The target is a DUF302 domain-containing protein from Reichenbachiella.

Target sequence: MSTHRSVGQDPTIYVSPHNIDQTLSNVYVGIDRNSHKYINTLYYQADSTGIGEFVGSVYVVEFSMDHIEDLVSCEPTVAFDLPLKIMIWEEQGDVYLSYVNPFVFKRRYFIKGCDELLDQVNKAMIRIVNDAIRTN

Starting antibody Fv, with heavy (H:) and light (L:) chains each numbered sequentially: VH: EVQLVQSGAEVKKPGESLKISCKGSGYDTNVPWIAWVRQMPGKGLEWMGMILFLFSITRYSPSFQGQVTISADKSITTAYLQWSSLKASDTAMYYCARGWGVLSLELGYWGQGTLVTVSS VL: DIVMTQTPLSSPVTLGQPASISCRSSQSLLHSNGNNYLSWLQQRPGQPPRLLIYKASNRFSGVPDRFSGSGAGTDFTLKISRVEAEDVGVYYCMQDLQLPFTFGGGTKVEIK

Computed backbone of the complex, before any changes:
Amino acid sequence: MSTHRSVGQDPTIYVSPHNIDQTLSNVYVGIDRNSHKYINTLYYQADSTGIGEFVGSVYVVEFSMDHIEDLVSCEPTVAFDLPLKIMIWEEQGDVYLSYVNPFVFKRRYFIKGCDELLDQVNKAMIRIVNDAIRTN
Amino acid sequence: EVQLVQSGAEVKKPGESLKISCKGSGYDTNVPWIAWVRQMPGKGLEWMGMILFLFSITRYSPSFQGQVTISADKSITTAYLQWSSLKASDTAMYYCARGWGVLSLELGYWGQGTLVTVSS
Amino acid sequence: DIVMTQTPLSSPVTLGQPASISCRSSQSLLHSNGNNYLSWLQQRPGQPPRLLIYKASNRFSGVPDRFSGSGAGTDFTLKISRVEAEDVGVYYCMQDLQLPFTFGGGTKVEIK
Repeated sequence: MSTHRSVGQDPTIYVSPHNIDQTLSNVYVGIDRNSHKYINTLYYQADSTGIGEFVGSVYVVEFSMDHIEDLVSCEPTVAFDLPLKIMIWEEQGDVYLSYVNPFVFKRRYFIKGCDELLDQVNKAMIRIVNDAIRTN
Repeated sequence: EVQLVQSGAEVKKPGESLKISCKGSGYDTNVPWIAWVRQMPGKGLEWMGMILFLFSITRYSPSFQGQVTISADKSITTAYLQWSSLKASDTAMYYCARGWGVLSLELGYWGQGTLVTVSS
Repeated sequence: DIVMTQTPLSSPVTLGQPASISCRSSQSLLHSNGNNYLSWLQQRPGQPPRLLIYKASNRFSGVPDRFSGSGAGTDFTLKISRVEAEDVGVYYCMQDLQLPFTFGGGTKVEIK
């Protein structure tokens, strides 16, 4: 069973074996351990009175990595998708993590070059998620 | 400069409740992990658990899960350790400690300790 | 739980001479990021613990350079190159790789 989508435009979704508090705290530990800079966490709550079907908590953890400004030098409009984000939410008792595949930025903002940096960003996201969902 | 100031020593009887505090100062809007560490008389250190002030996320050692409650009040930068019913075996020194970086878990700053004595 | 074993239990040392304290973990403390999540703490008599070394070998701010940490995996060493009177106390290793975090049993350093 894969927790990873391979399609470039779709968010990559992982299933956490931990509850949402543990998963969120593991993401914070992962950001620190990978020497990234924590910025902020956005919190959203959708309840049963909302107009959509989703009910639950959503956390969006914002962070930065070294040399992220080089991506802006490749294409300034990419800043609309900065800082980097990992989303954590609970749905029907299951806990999920997701991030936007950085190569989606390439198509969205028509970035020419910078593939190596985009790959480094993707690896940084994967490392944080893998740390967060590890069972030991 | 980061400082952690704990509440004063307590003398209690078995069965009584207790809530001790750990107030932080000298650090900014970023919320650290705060850990609680027990040291029984003449013994070593025991990690009890920790709380991240951001969303009050707690993680407990299995040895202390259900035995104590760790909580926080972010508005006054204070963490708490609480017992609903003290036992004589809870007699110990209790330290709070803070990760030295924004989210780091290495316990770089320590409170002065709170001595809890539980005797009939 | 990761068990942390310290040796020796007591280390009497002549003033000005080196001291060496060993810590062994029941599981590797090496993270995939290349760091070993092992800290060394000092507790002087009547005082709270104090962080000396983090991530096996990094000296914490304000810690004298006579303290050094080394090791990897399951075997770690704290060295004091030249013991001073103020170094008397109990030294603990601690792992923060995985929950629950655990301490070694302590090593008492004393001047003989």

All structures and outcomes here are computed predictions, not measurements, and real binding may differ.

## Round 1

Problem: H:Leu54 in CDR-H2 rests against target Tyr28. What does H:p.Leu54Ile do?

Solution: The predicted effect is neutral, and the starting design remains the parent. Isoleucine meets the same ring, suggesting that this hydrophobic contact tolerates either branching pattern.

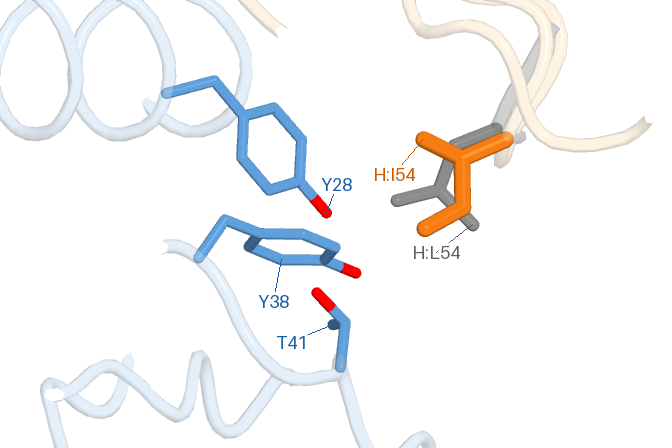
H:p.Leu54Ile, with the old side chain in gray, the new one in orange, and target Tyr28, Tyr38 and Thr41 in blue. Each close-up shows one of several predicted models, with close polar atoms joined by dashes; some don't hold up in repeat predictions, and the text doesn't count them.

## Round 2

Problem: H:Ile57 in CDR-H2 touches target Asp21 and Leu24. How does a positive charge, H:p.Ile57Arg, fare?

Solution: It underperforms badly in silico and is dropped. No reliable complex emerges. Arginine could in principle pair with the aspartate, but compact hydrophobic contact with the leucine may matter more.

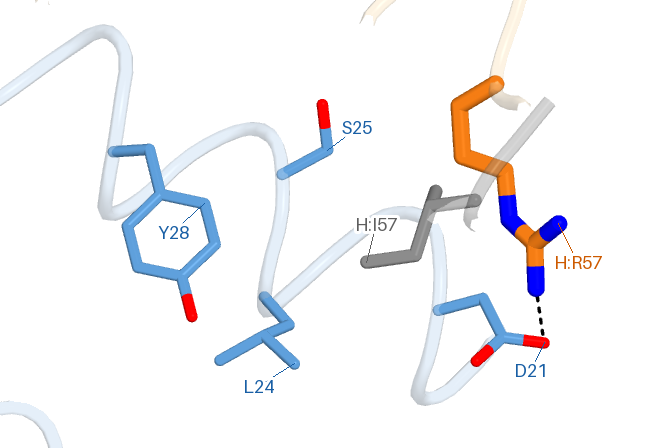
H:p.Ile57Arg beside target Asp21, Leu24, Ser25 and Tyr28.

## Round 3

Problem: L:Tyr37 in CDR-L1 lies against target Arg33. What follows from L:p.Tyr37Asp?

Solution: The variant is far less likely to bind, by the model, and the parent stays. Its position on the target is uncertain. An aromatic ring offers arginine a broad surface, which the short aspartate probably cannot replace despite its complementary charge.

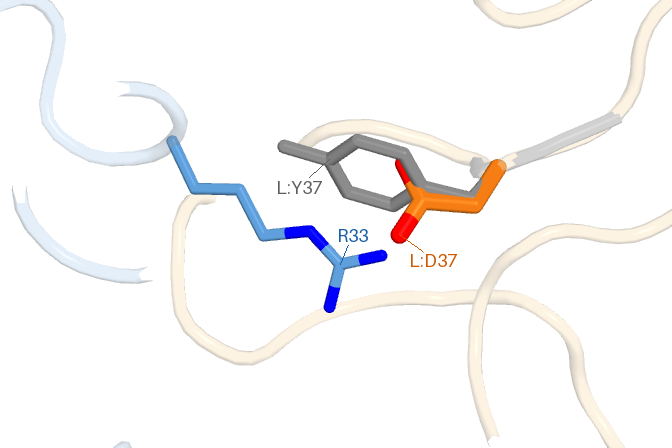
L:p.Tyr37Asp laid onto the parent's pose, with target Arg33.

## Round 4

Problem: H:Ile57 contacts target Asp21 and Leu24, and L:Tyr37 contacts target Arg33. What if H:p.Ile57Lys and L:p.Tyr37Gln come together?

Solution: The predicted effect is strongly negative, and neither is kept. The model cannot place the antibody with confidence. Either change could be responsible, although the result fits a need for hydrophobic or aromatic surface at these positions.

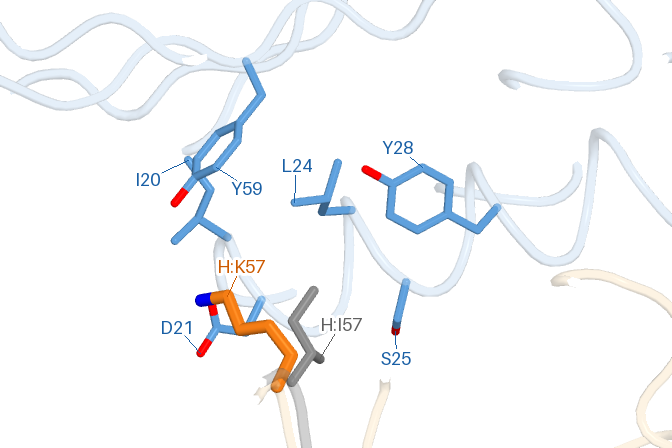
H:p.Ile57Lys laid onto the parent's pose, with target Ile20, Asp21, Leu24, Ser25, Tyr28 and Tyr59.

## Round 5

Problem: H:Ser104 in CDR-H3 only grazes target Asp32. What happens with the larger side chain of H:p.Ser104Phe?

Solution: The modelled interface deteriorates sharply, so serine stays. There is no dependable structure to inspect, but a bulky nonpolar ring may lack room here and would be a poor neighbour for a carboxylate.

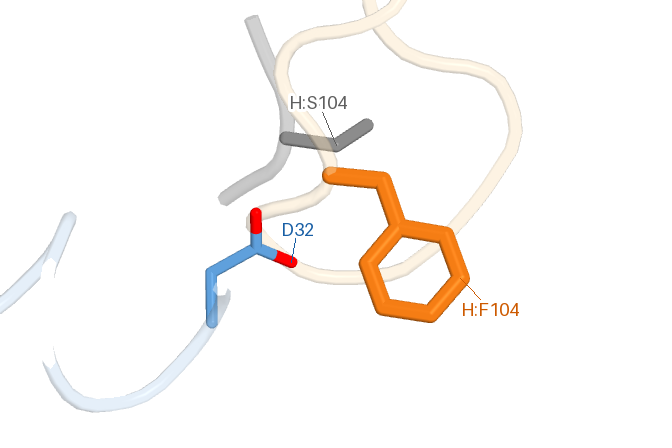
H:p.Ser104Phe near target Asp32.

## Round 6

Problem: H:Phe55 in CDR-H2 sits among target Leu24, Thr41, Tyr43 and Tyr59. What does adding a hydroxyl through H:p.Phe55Tyr do?

Solution: By the model, binding becomes much less likely, and the change is discarded. The arrangement of the complex is unresolved. The hydroxyl may crowd this patch or become buried without a hydrogen-bond partner.

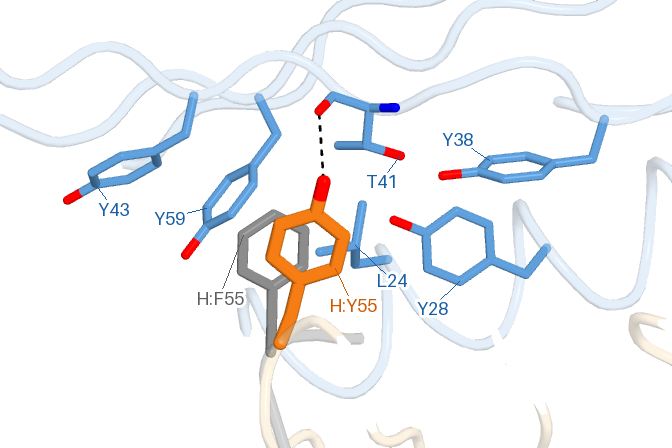
H:p.Phe55Tyr among target Leu24, Tyr28, Tyr38, Thr41, Tyr43 and Tyr59.

## Round 7

Problem: H:Leu103 in CDR-H3 leans on target Tyr28 and Tyr38. How does its isomer, introduced by H:p.Leu103Ile, compare?

Solution: It underperforms the parent by a wide margin in silico and is set aside. No trustworthy binding mode is found. Isoleucine branches closer to the backbone, which may disturb the loop or limit its reach toward the rings.

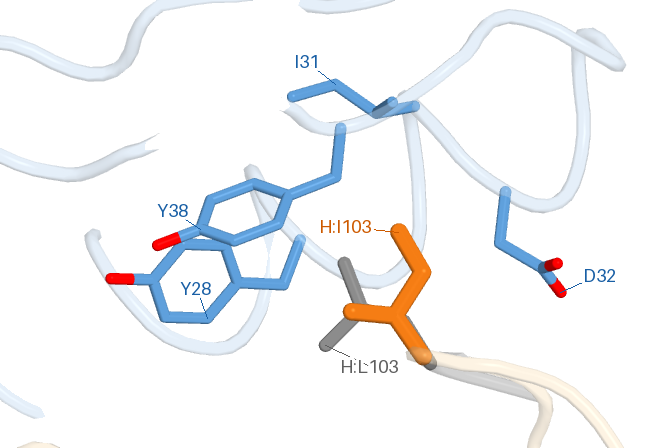
H:p.Leu103Ile with target Tyr28, Ile31, Asp32 and Tyr38.

## Round 8

Problem: H:p.Leu103Met replaces the same leucine, against target Tyr28 and Tyr38, with an unbranched chain. What is the result?

Solution: The variant is about as likely to bind, by the model, and the parent is retained. Methionine preserves the contacts with both tyrosines, probably because it can flex into a shape that isoleucine cannot.

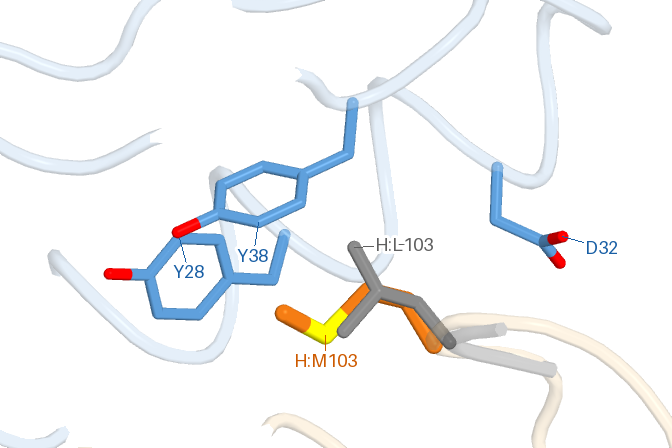
H:p.Leu103Met with target Tyr28, Asp32 and Tyr38.

## Round 9

Problem: H:Trp33 in CDR-H1 touches target Ser25, while H:Arg59 in CDR-H2 lies against target Gln22 and hydrogen-bonds to target Ser25 and Asn26. What do H:p.Trp33His and H:p.Arg59Ser do together?

Solution: Their predicted effect is heavily negative, and both are dropped. The antibody has no well-defined placement. Both side chains shrink, plausibly loosening the hold around target Ser25, but their separate shares are unknown.

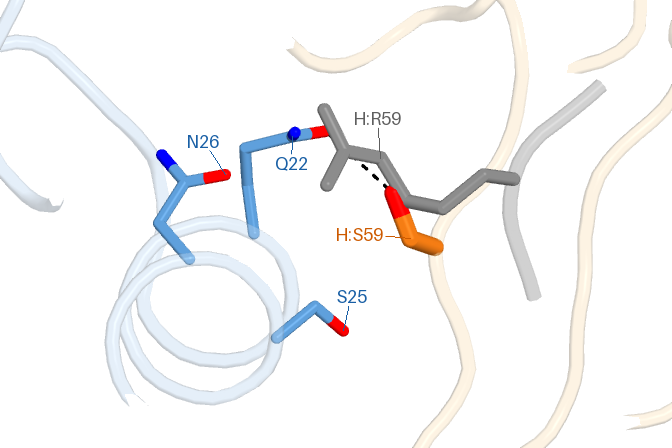
H:p.Arg59Ser facing target Gln22, Ser25 and Asn26.

## Round 10

Problem: H:p.Arg59Asn alters only the arginine that reaches target Gln22, Ser25 and Asn26. How does an amide perform there?

Solution: The modelled interface deteriorates severely, and arginine stays. The prediction is too uncertain to assign contacts. Asparagine can form hydrogen bonds but, like serine, is uncharged and probably too short to span this gap.

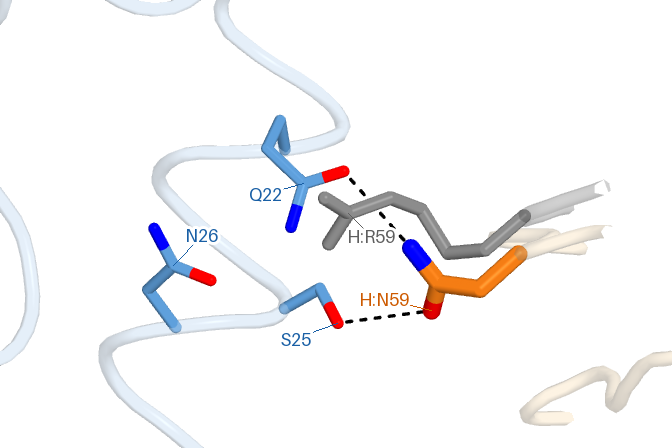
H:p.Arg59Asn facing target Gln22, Ser25 and Asn26.

## Round 11

Problem: H:Trp33 rests on target Ser25. What comes of a smaller aromatic group, H:p.Trp33Phe?

Solution: The modelled interface improves, and this variant becomes the parent. Phenylalanine touches target Val29 as well as Ser25. Its compact, nonpolar ring may settle more readily against this face of the helix.

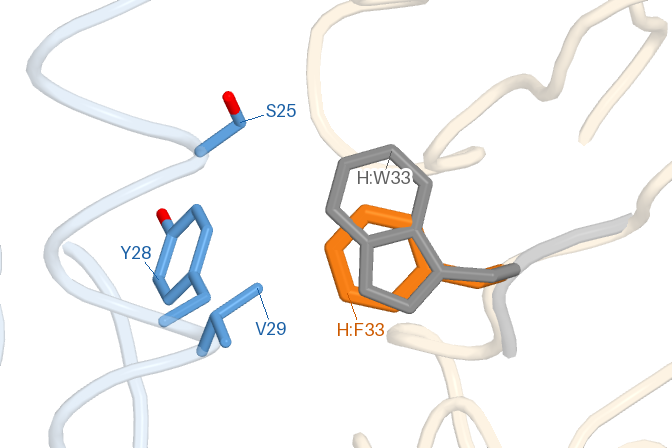
H:p.Trp33Phe against target Ser25, Tyr28 and Val29.

## Round 12

Problem: In the new parent, H:Phe55 contacts target Thr41 and Tyr59, both on strands. What is the effect of H:p.Phe55Asp?

Solution: The model makes this variant far less likely to bind, and it is not kept. No convincing complex forms in the prediction. Losing the ring and bringing a charge to a largely nonpolar patch are both plausible costs.

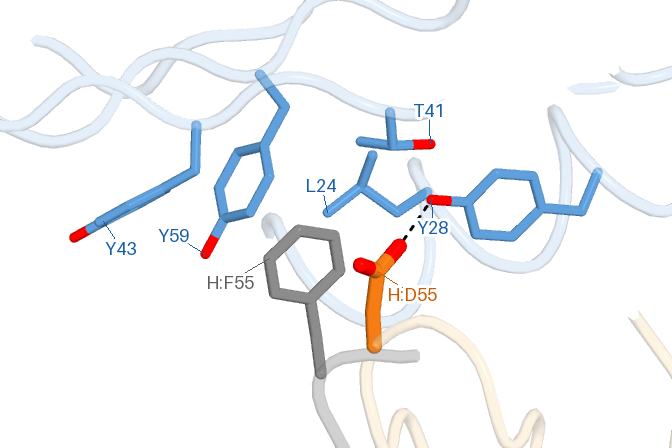
H:p.Phe55Asp with target Leu24, Tyr28, Thr41, Tyr43 and Tyr59.

## Round 13

Problem: H:Val31 in CDR-H1 scarcely reaches target Tyr38, and H:Leu103 now touches target Tyr28, Asp32 and Tyr38. How does pairing H:p.Val31Thr with H:p.Leu103Phe turn out?

Solution: The pair outperforms the parent in silico, and both changes are carried forward. H:Thr31 sits against target Tyr38, while H:Phe103 keeps target Tyr28 and Tyr38 but no longer presses on Asp32. Elsewhere, H:Ile57 gains contact with target Ser25. A closer fit around the tyrosines may explain the gain, though neither change can be credited alone.

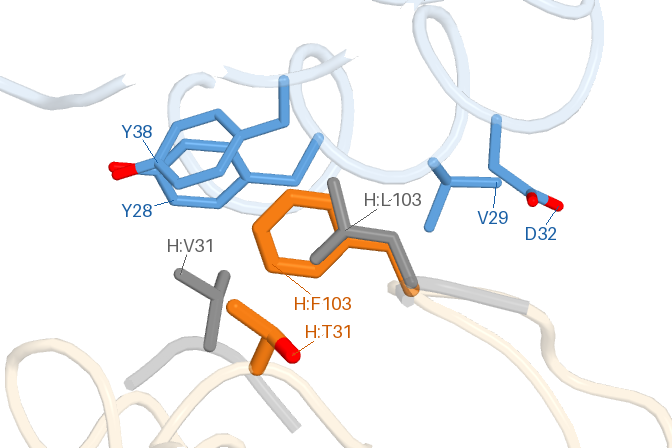
H:p.Leu103Phe and H:p.Val31Thr with target Tyr28, Val29, Asp32 and Tyr38.

## Round 14

Problem: L:Asn33 in CDR-L1 hydrogen-bonds to the backbone of target Arg33. What does shortening it through L:p.Asn33Ser do?

Solution: The predicted effect is positive, giving a new parent. Serine loses that bond and only brushes target Arg33 and Asn34, but nearby L:His31 now nestles against target Arg33 and Asp131. The smaller residue may let the loop seat better, outweighing the lost bond.

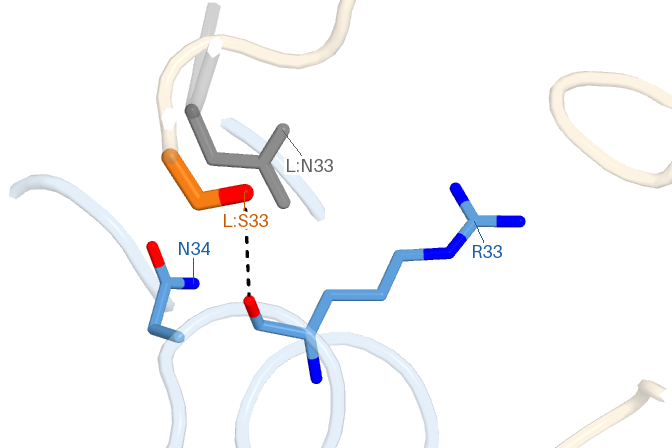
L:p.Asn33Ser near target Arg33 and Asn34.

## Round 15

Problem: L:His31 in CDR-L1 touches target Arg33 and Asp131 and hydrogen-bonds to the latter. How does L:p.His31Tyr compare?

Solution: It underperforms in silico, so histidine stays. Tyrosine keeps those interactions and adds a hydrogen bond to target Asn34, while H:Ile57 trades target Ser25 for Tyr28. These contacts do not readily explain the decline.

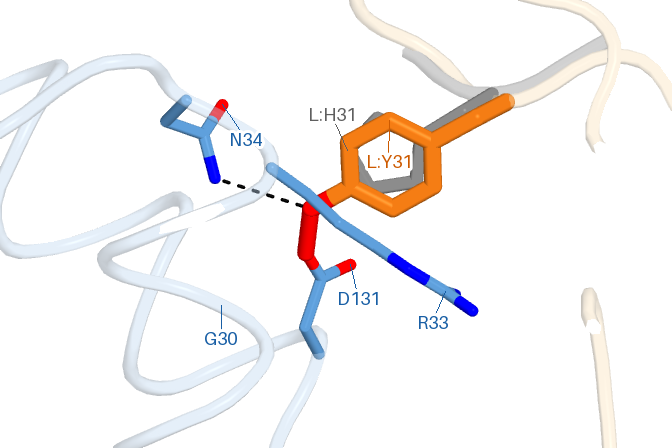
L:p.His31Tyr with target Gly30, Arg33, Asn34 and Asp131.

## Round 16

Problem: H:Phe33 now rests on target Val29, and L:His31 engages target Arg33 and Asp131. What happens when the reversion H:p.Phe33Trp accompanies L:p.His31Tyr?

Solution: The combination is less likely to bind, by the model, and the parent stands. Tryptophan touches target Ser25 and Val29, and tyrosine repeats its interactions from round 15. H:Ile57 gains target Tyr28, while L:Gln98 in CDR-L3 loses target Asn136. Since the tyrosine is unfavorable alone, it may account for some or all of the decline.

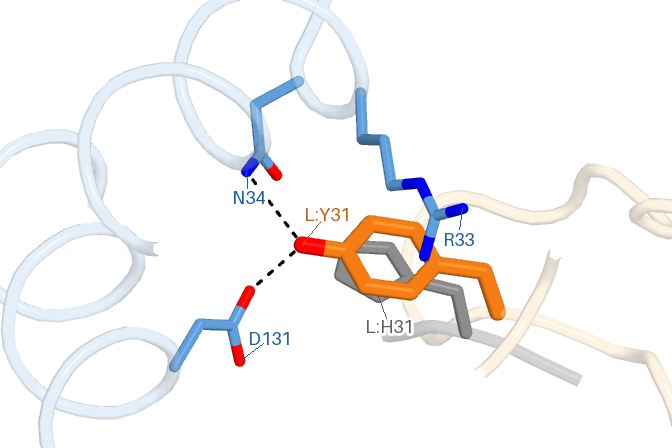
L:p.His31Tyr with target Arg33, Asn34 and Asp131.

## Round 17

Problem: In the current parent, H:Phe55 lies against target Leu24, Thr41 and Tyr59. What does H:p.Phe55Asp do in this background?

Solution: The modelled interface deteriorates, though less steeply than in round 12, and phenylalanine is retained. Aspartate gives up the ring's contacts and touches target Tyr28 instead. The changes adopted since then may help hold the complex together without making up for the ring.

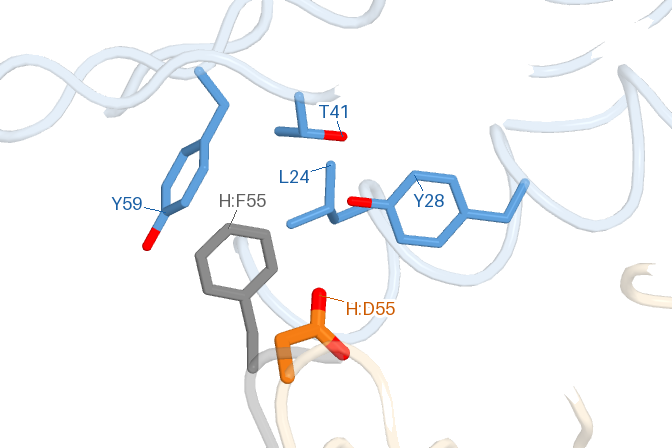
H:p.Phe55Asp with target Leu24, Tyr28, Thr41 and Tyr59.

## The resulting design

The best design is the parent established in round 14, carrying H:p.Val31Thr, H:p.Trp33Phe, H:p.Leu103Phe and L:p.Asn33Ser. It far outperforms the starting antibody in silico, and its interface is predicted with confidence.

Final sequence: VH: EVQLVQSGAEVKKPGESLKISCKGSGYDTNTPFIAWVRQMPGKGLEWMGMILFLFSITRYSPSFQGQVTISADKSITTAYLQWSSLKASDTAMYYCARGWGVFSLELGYWGQGTLVTVSS VL: DIVMTQTPLSSPVTLGQPASISCRSSQSLLHSSGNNYLSWLQQRPGQPPRLLIYKASNRFSGVPDRFSGSGAGTDFTLKISRVEAEDVGVYYCMQDLQLPFTFGGGTKVEIK

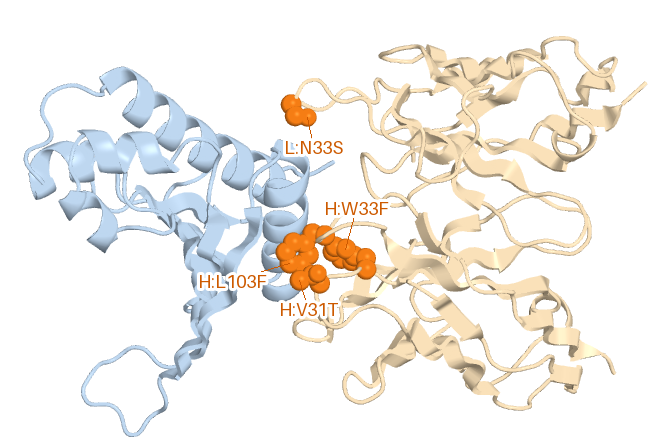
The final complex, with the target in pale blue, the binder in pale orange and side chains that differ from the start as orange spheres.

## What does this target want from a binder?

The predictions favor hydrophobic and aromatic heavy-chain residues over the target's helical Leu24, Tyr28 and Val29 and its strand residues Tyr38, Thr41 and Tyr59. Phenylalanine is preferred at H:55 and H:33, and isoleucine at H:57. H:Phe103 and H:Thr31 are favored as a pair around target Tyr38. H:54 accepts leucine or isoleucine, while H:Leu52 and H:Leu105, never varied, complete this surface.

Among the polar contacts, the model favors the long H:Arg59 for hydrogen bonds to target Ser25 and Asn26, and L:His31 for target Asp131, with a small serine nearby at L:33. Target Arg33 is met by the ring of L:Tyr37 and by backbone hydrogen bonds from L:Asp96 and L:Leu97. H:Glu106 remains close to the like-charged target Asp32, a possible repulsion that is untested.

The predictions disfavor tyrosine or aspartate at H:55, arginine at H:57, a short side chain at H:59, isoleucine at H:103, phenylalanine at H:104, tyrosine at L:31 and aspartate at L:37. On this surface, they favor preserving a close fit over adding an opposite charge or an extra hydrogen bond.